# Tuning an antibody against a phosphopantetheine-binding protein

The binder covers a largely helical surface, with both nonpolar and charged side chains, on a phosphopantetheine-binding protein from Actinomycetes. Every structure and binding outcome here comes from computational prediction, not measurement.

Target sequence: MDDAVLEKVIRRHLKNLPEDQELAPEASLKELGLDSMKAVELLFDLEDELGIALPDNAMTRETFATPASLKQVLLDAAAVS

Starting antibody Fv: VH: QVQLVQSGAEVKKPGSSVKVSCKASGGSLRHLFISWVRQAPGQGLEWMGWIYGGIGKTNYAQKFQGRVIITADESSNTAYMELNSLKSEDTAVYYCAKIVVDFEYEDDGGFISFIDIWGQGTMVTVSS VL: DIVLTQTPLSLPVSLGDQASISCRSSQSSPDNPGKPQLHWYLQKPGQSPKLLIYKGSERASGVPDRFSGSGSGTDFTLKISRVEAEDLGVYFCSQGAGKFTFTFGAGTKLELK

H: and L: mark the binder's heavy and light chains, each numbered sequentially; target residues have no prefix. Each step modifies the baseline, the best design so far.

## H:I55→R, H:G109→S, L:G98→Y, L:F100→Y

H:I55 touches F44, L:F100 touches V40, L43 and F44, L:G98 grazes D56 and M59, and H:G109 has no stable partner. If I introduce these substitutions, does predicted binding go down?

Yes, it drops. H:R55 forms salt bridges with E41 and D45, and L:Y98 meets P55, D56 and M59, but L:Y100 only skims V40 and L43. Its hydroxyl may suit this nonpolar patch poorly.

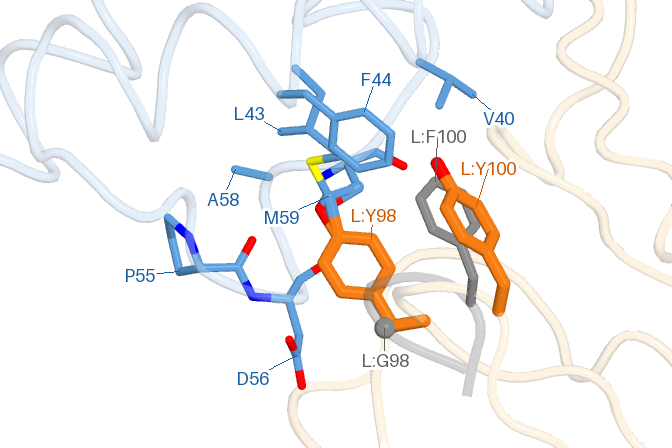
L:G98→Y and L:F100→Y near V40, L43 and D56, with old side chains gray, new ones orange and target residues blue. Throughout, dashed lines are the polar contacts of just the one model drawn; a bond that most other predictions lack is treated as absent in the text.

## H:E104→W, L:F100→Y

H:E104 grazes R61, while L:F100 covers the nonpolar patch. Does this pair improve binding, or is it a liability?

It's a predicted liability. H:W104 reaches K30, L34, D35, R61 and F64, but H:Y105 loses K30 and L34. L:Y100 again sits loosely, making it a recurring suspect.

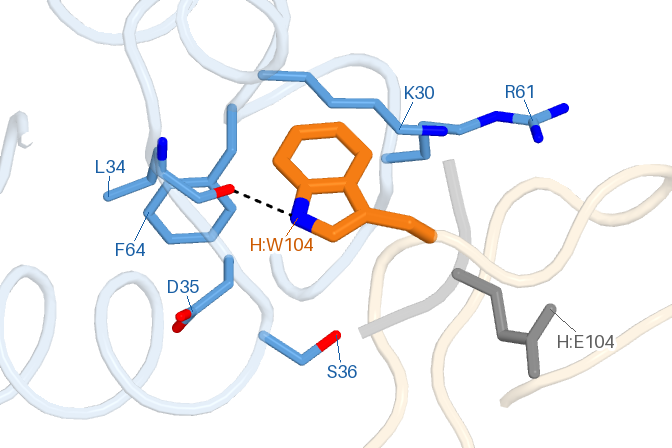
H:E104→W near K30, L34, R61 and F64.

## H:I55→L, H:K57→D, H:E106→D, H:G110→K

H:I55 and H:K57 touch F44, H:K57 pairs with D48, H:E106 pairs with K30, and H:G110 brushes M59 through R61. Would ordering this variant give me a better binder?

No, a worse one is predicted. Most contacts survive, but H:D57 puts a negative charge beside D48, probably turning attraction into repulsion.

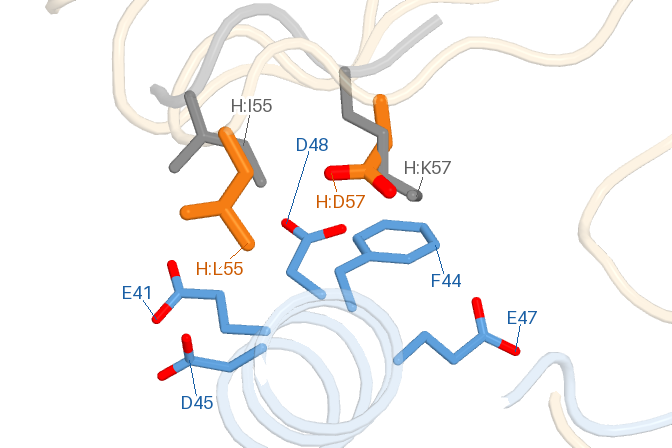
H:K57→D and H:I55→L near F44 and D48.

## H:F103→L, H:Y105→W, L:P30→V, L:K99→Y

H:F103 touches S36, A39, R61 and F64; H:Y105 meets K30, L34 and R61; L:K99 meets E47, L54 and M59. L:P30 has no stable partner. If I replace them, does predicted binding fall?

No, it holds steady, and the baseline stays. H:L103 keeps only S36, H:W105 adds F64, and L:Y99 gains F44 while trading the E47 salt bridge for a hydrogen bond. Gains and losses may cancel.

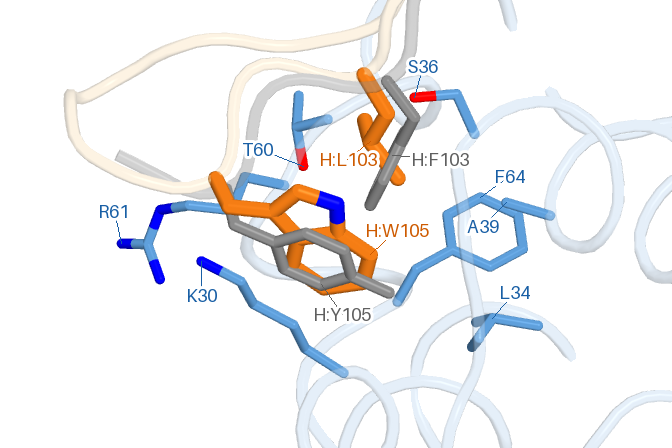
H:Y105→W and H:F103→L near K30, S36 and F64.

## H:Y105→E, L:G98→P

H:Y105 lies against K30 and hydrogen-bonds to L34 and R61; L:G98 brushes D56 and M59. Are these substitutions a help or a liability?

Neither; they're neutral in the model. H:E105 only grazes R61, but L:P98 meets D56 and H:G109 bonds to the R61 backbone, perhaps compensating.

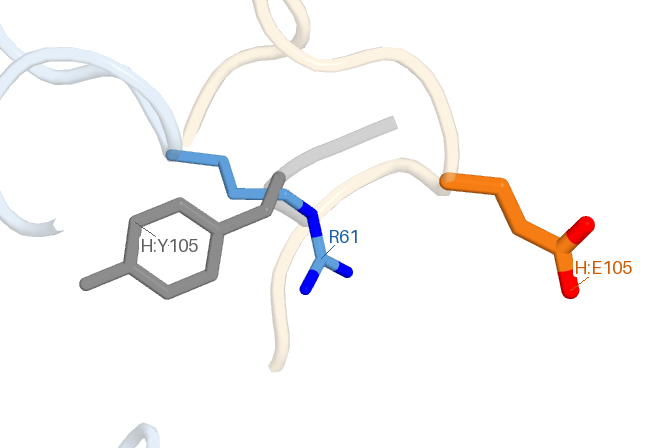
H:Y105→E near R61, with the old binder overlaid on the new pose.

## H:F33→V, H:G109→V, L:P33→D, L:K99→Y

H:F33 rests on F44 and L:K99 pairs with E47; the other two lack stable contacts. Would this set give me a better binder?

No, a far worse one is predicted. H:V33 loses F44, H:V109 grazes R61, and H:F111 leaves A39 and F64. Since step 4 tolerates L:K99→Y, the valines are likelier culprits: one removes an aromatic ring, and the other may distort CDR-H3.

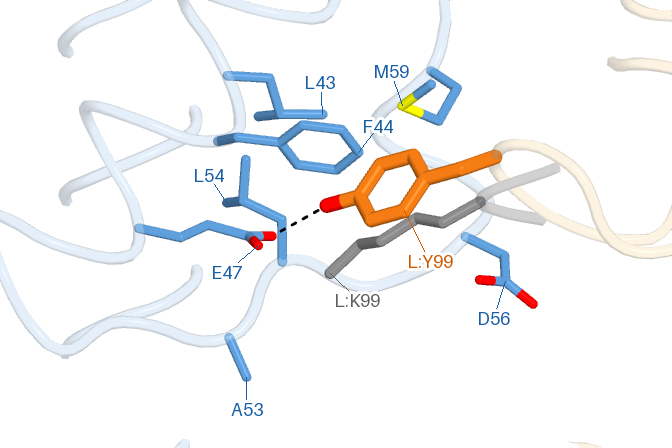
L:K99→Y near L43, F44, E47 and M59.

## H:F103→L, H:G109→A

H:F103 contacts S36, A39, R61 and F64, while H:G109 holds nothing consistently. If I substitute both, does binding go down?

No, it's predicted to hold steady. H:L103 keeps R61 and the backbone hydrogen bond to S36, so the ring seems dispensable. The small H:A109 adds no contact.

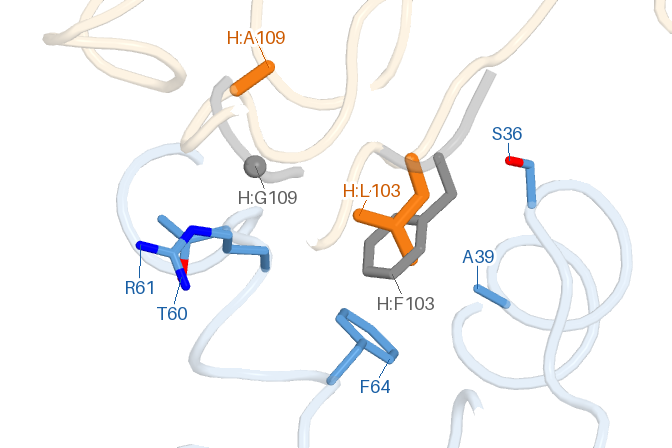
H:F103→L and H:G109→A near S36 and R61.

## H:W50→L, H:Y52→H, H:G110→Y, H:F111→V

H:W50 touches F44; H:Y52 meets M37, E41 and F44; H:G110 skims M59 through R61; H:F111 covers A39, V40, M59 and F64. Does this set improve binding, or is it a liability?

It's a large predicted liability. H:L50 loses contact, H:H52 keeps only E41, and H:V111 only M59. Shrinking three aromatics probably costs more nonpolar burial than H:Y110 recovers at N57 and T60.

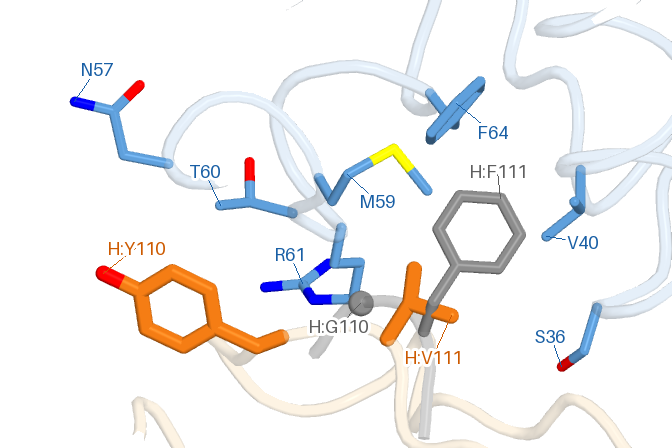
H:F111→V and H:G110→Y near V40, N57 and M59.

## H:D102→I, H:F103→L, H:Y105→E, L:K99→Y

H:D102 grazes S36, H:F103 lies between S36 and F64, H:Y105 touches K30, and L:K99 pairs with E47. Would ordering this combination give me a better binder?

Yes, a better one is predicted, and all four substitutions enter the baseline. H:E105 forms a salt bridge with K30, H:L103 and H:G109 gain backbone hydrogen bonds to R61, and L:Y99 lies against L43 and M59. H:I102 still only grazes S36, though shedding a negative charge may help near an acidic target. No single substitution can take the credit.

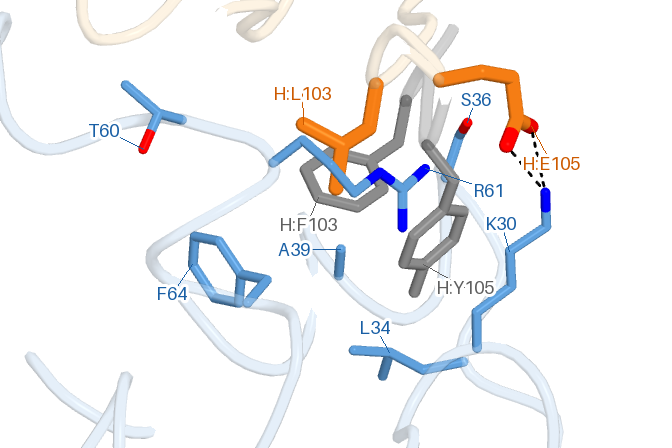
H:F103→L and H:Y105→E near K30, S36 and R61.

## H:I102→L, H:L103→V, H:E106→P, L:P33→T

H:I102 brushes S36, H:L103 touches S36, R61 and F64, H:E106 now skims R61, and L:P33 meets N57 and T60. If I change these, does predicted binding drop?

Yes, sharply. H:V103 loses F64, and L:T33 loses both partners. H:L102 and H:P106 keep their faint contacts but might reshape the loop.

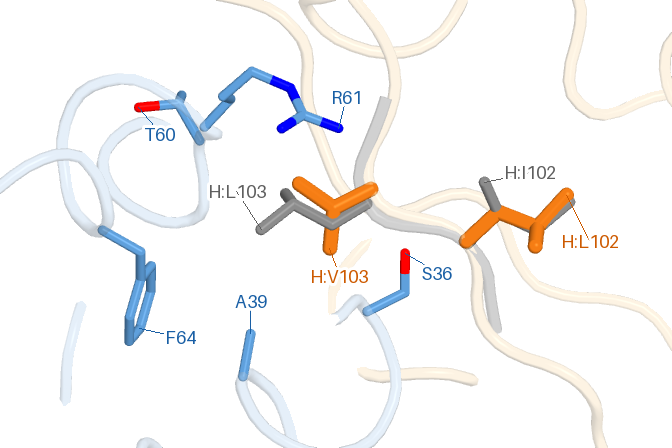
H:L103→V and H:I102→L near S36, R61 and F64.

## H:Y52→R, H:I102→H, H:L103→F, H:G110→V

H:Y52 engages M37, E41 and F44, and H:L103 engages S36, R61 and F64. H:I102 grazes S36, and H:G110 skims M59 through R61. Is this set an improvement or a liability?

It's a severe predicted liability. The model cannot place the binder reliably, so contacts offer no explanation.

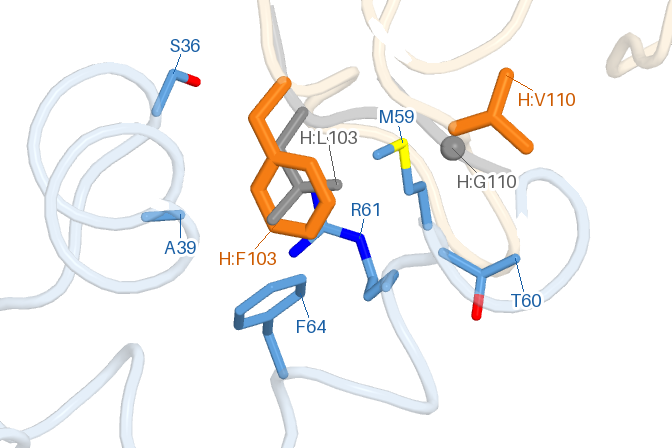
H:L103→F and H:G110→V, with S36, M59 and R61.

## H:K57→R, L:F102→L

H:K57 touches F44 and now pairs with both E47 and D48; L:F102 has no stable partner. Would this pair give me a better binder than I have now?

Yes, according to the prediction, and both substitutions join the baseline. H:R57 keeps those contacts and adds a hydrogen bond to the F44 backbone, plausibly because arginine offers more donors. L:Y99 shifts toward F44 and E47. L:L102 makes no contact but could contribute indirectly.

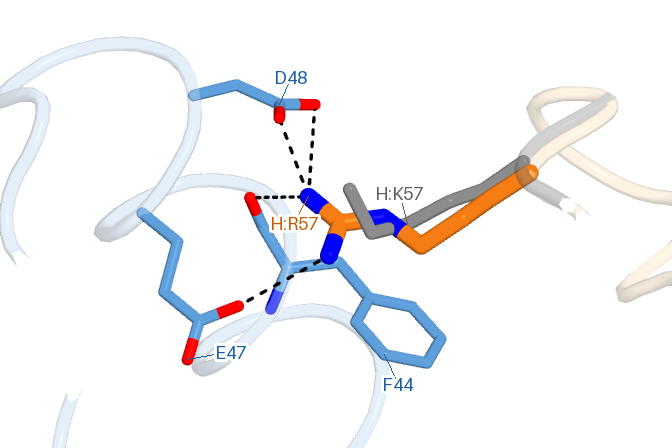
H:K57→R near F44, E47 and D48.

## H:R57→S, H:I102→L, H:G109→Y, L:D31→E

H:R57 holds F44, E47 and D48, H:I102 brushes S36, H:G109 bonds to R61, and L:D31 sits near the like-charged D56. If I introduce this set, does predicted binding go down?

Yes, steeply. L:E31 reaches M59, but H:S57 loses the salt bridges and H:Y109 the backbone bond. Both losses probably matter.

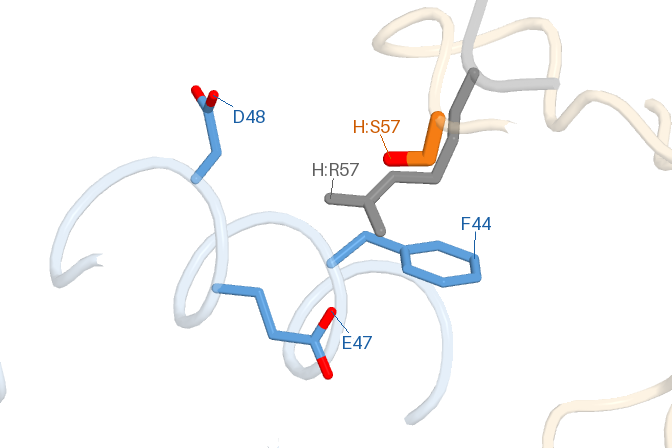
H:R57→S near F44, E47 and D48.

## H:E104→D, L:A97→R

The H:E104 backbone bonds to R61, while L:A97 lacks a stable contact. Do these substitutions help, or are they a liability?

They're a computed liability. L:R97 merely grazes D56, H:D104 loses its bond, and H:D107 loses a backbone bond to E62. The shorter acid may alter the loop's shape.

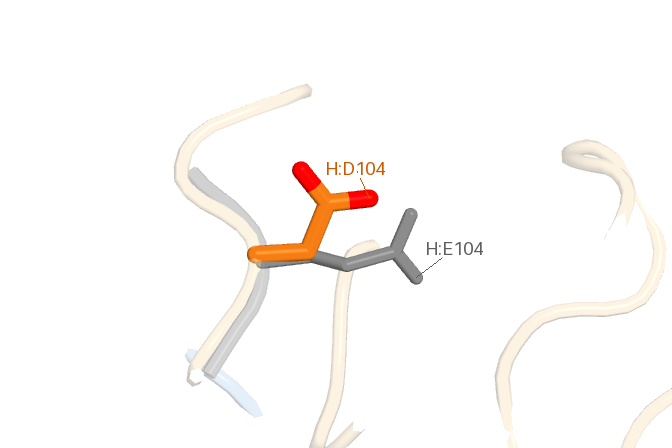
H:E104→D, with no target residue near enough to draw.

## H:I102→L, H:G109→N

H:I102 skims S36, and H:G109 bonds to the R61 backbone. Would ordering this pair give me a better binder?

No, a much worse one is predicted. H:N109 and H:L103 lose their bonds to R61, and H:D107 its bond to E62, although H:E105 gains one to R61. The loop may need a small residue at H:109, but H:I102→L is also suspect, since every variant carrying it fares far worse.

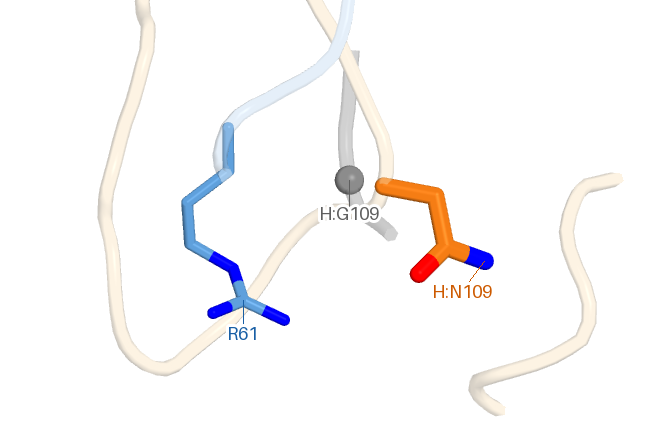
H:G109→N near R61.

## H:E104→D, L:G98→P

H:E104 bonds to R61, and L:G98 now lacks a stable partner. If I replace both, does predicted binding fall?

Yes, it drops. H:D104 keeps the bond and L:P98 gains D56, so contacts don't explain the result. The substitution shared with step 14, H:E104→D, is the likelier cause.

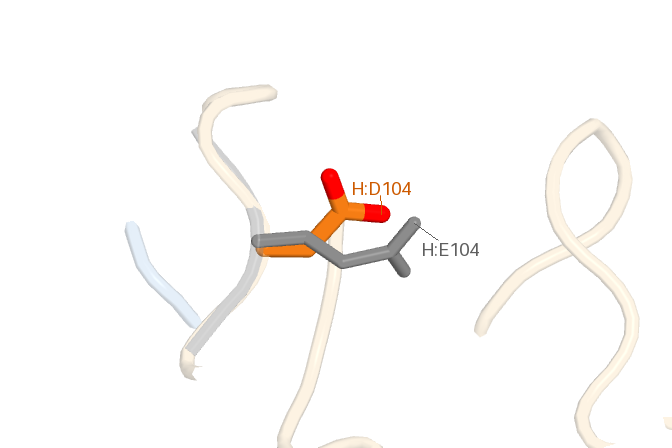
H:E104→D, with no target residue in drawing range.

## H:Y52→N, H:R57→V, H:L103→Q, L:Y99→Q

H:Y52, H:R57 and L:Y99 surround F44 and bond to nearby acids, while H:L103 touches S36, R61 and F64. Does this set improve binding, or is it a liability?

It's a major predicted liability. No trustworthy pose emerges, perhaps because several anchors disappear together.

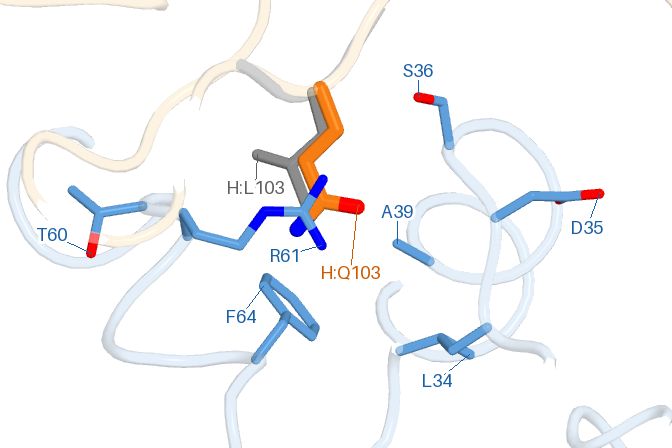
H:L103→Q near S36, R61 and F64, with the variant overlaid on the earlier pose.

## H:F33→M, H:Y52→L, H:G110→D, L:P30→R

H:F33 touches M37, V40 and F44; H:Y52 meets M37, E41 and F44; H:G110 brushes M59 and T60; L:P30 touches D56. Would this variant give me a better binder?

No, an equivalent one is predicted, so the baseline stays. H:M33 keeps M37, H:L52 covers V40 and F44, and L:R30 keeps D56. Sizable nonpolar side chains apparently can replace these rings, even without the E41 hydrogen bond.

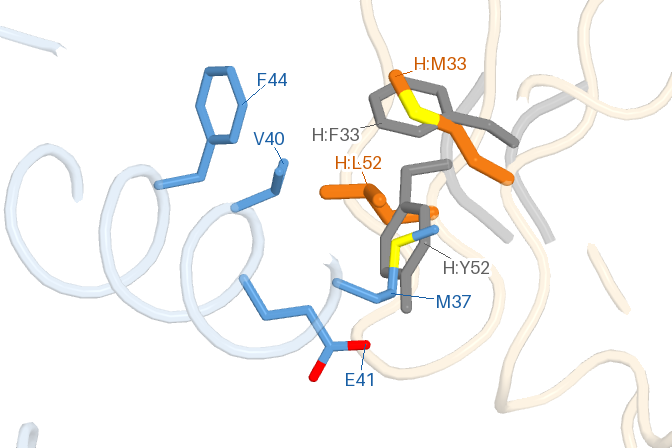
H:Y52→L and H:F33→M near M37, V40, E41 and F44.

## What this target wants

The best design comes from step 12 and carries H:K57→R, H:D102→I, H:F103→L, H:Y105→E, L:K99→Y and L:F102→L. It has a confidently modelled interface and is predicted to bind far better than the start.

Final sequence: VH: QVQLVQSGAEVKKPGSSVKVSCKASGGSLRHLFISWVRQAPGQGLEWMGWIYGGIGRTNYAQKFQGRVIITADESSNTAYMELNSLKSEDTAVYYCAKIVVILEEEDDGGFISFIDIWGQGTMVTVSS VL: DIVLTQTPLSLPVSLGDQASISCRSSQSSPDNPGKPQLHWYLQKPGQSPKLLIYKGSERASGVPDRFSGSGSGTDFTLKISRVEAEDLGVYFCSQGAGYFTLTFGAGTKLELK

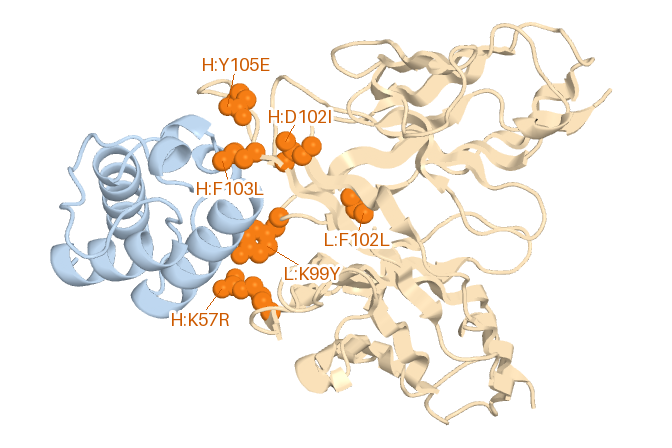
The final complex, with the target pale blue, the binder pale orange and substituted side chains as orange spheres.

The predictions favor broad nonpolar cover over M37, V40, L43, F44, M59 and F64. Aromatics at H:50, H:111, L:99 and L:100 supply it, along with aromatic or sizable aliphatic residues at H:33, H:52 and H:103. At the rim they favor complementary charges, with H:R57 facing E47 and D48, and H:E105 facing K30. They also favor keeping H:I102, H:E104 and a small residue at H:109, which may shape CDR-H3 for its backbone bonds to S36, R61 and E62.

Although substitutions are only tested in groups, the predictions argue against losing the positive charge at H:57, adding a hydroxyl at L:100, placing leucine at H:102, shortening H:E104, enlarging H:109 beyond alanine, or shrinking H:W50, H:Y52 and H:F111 together.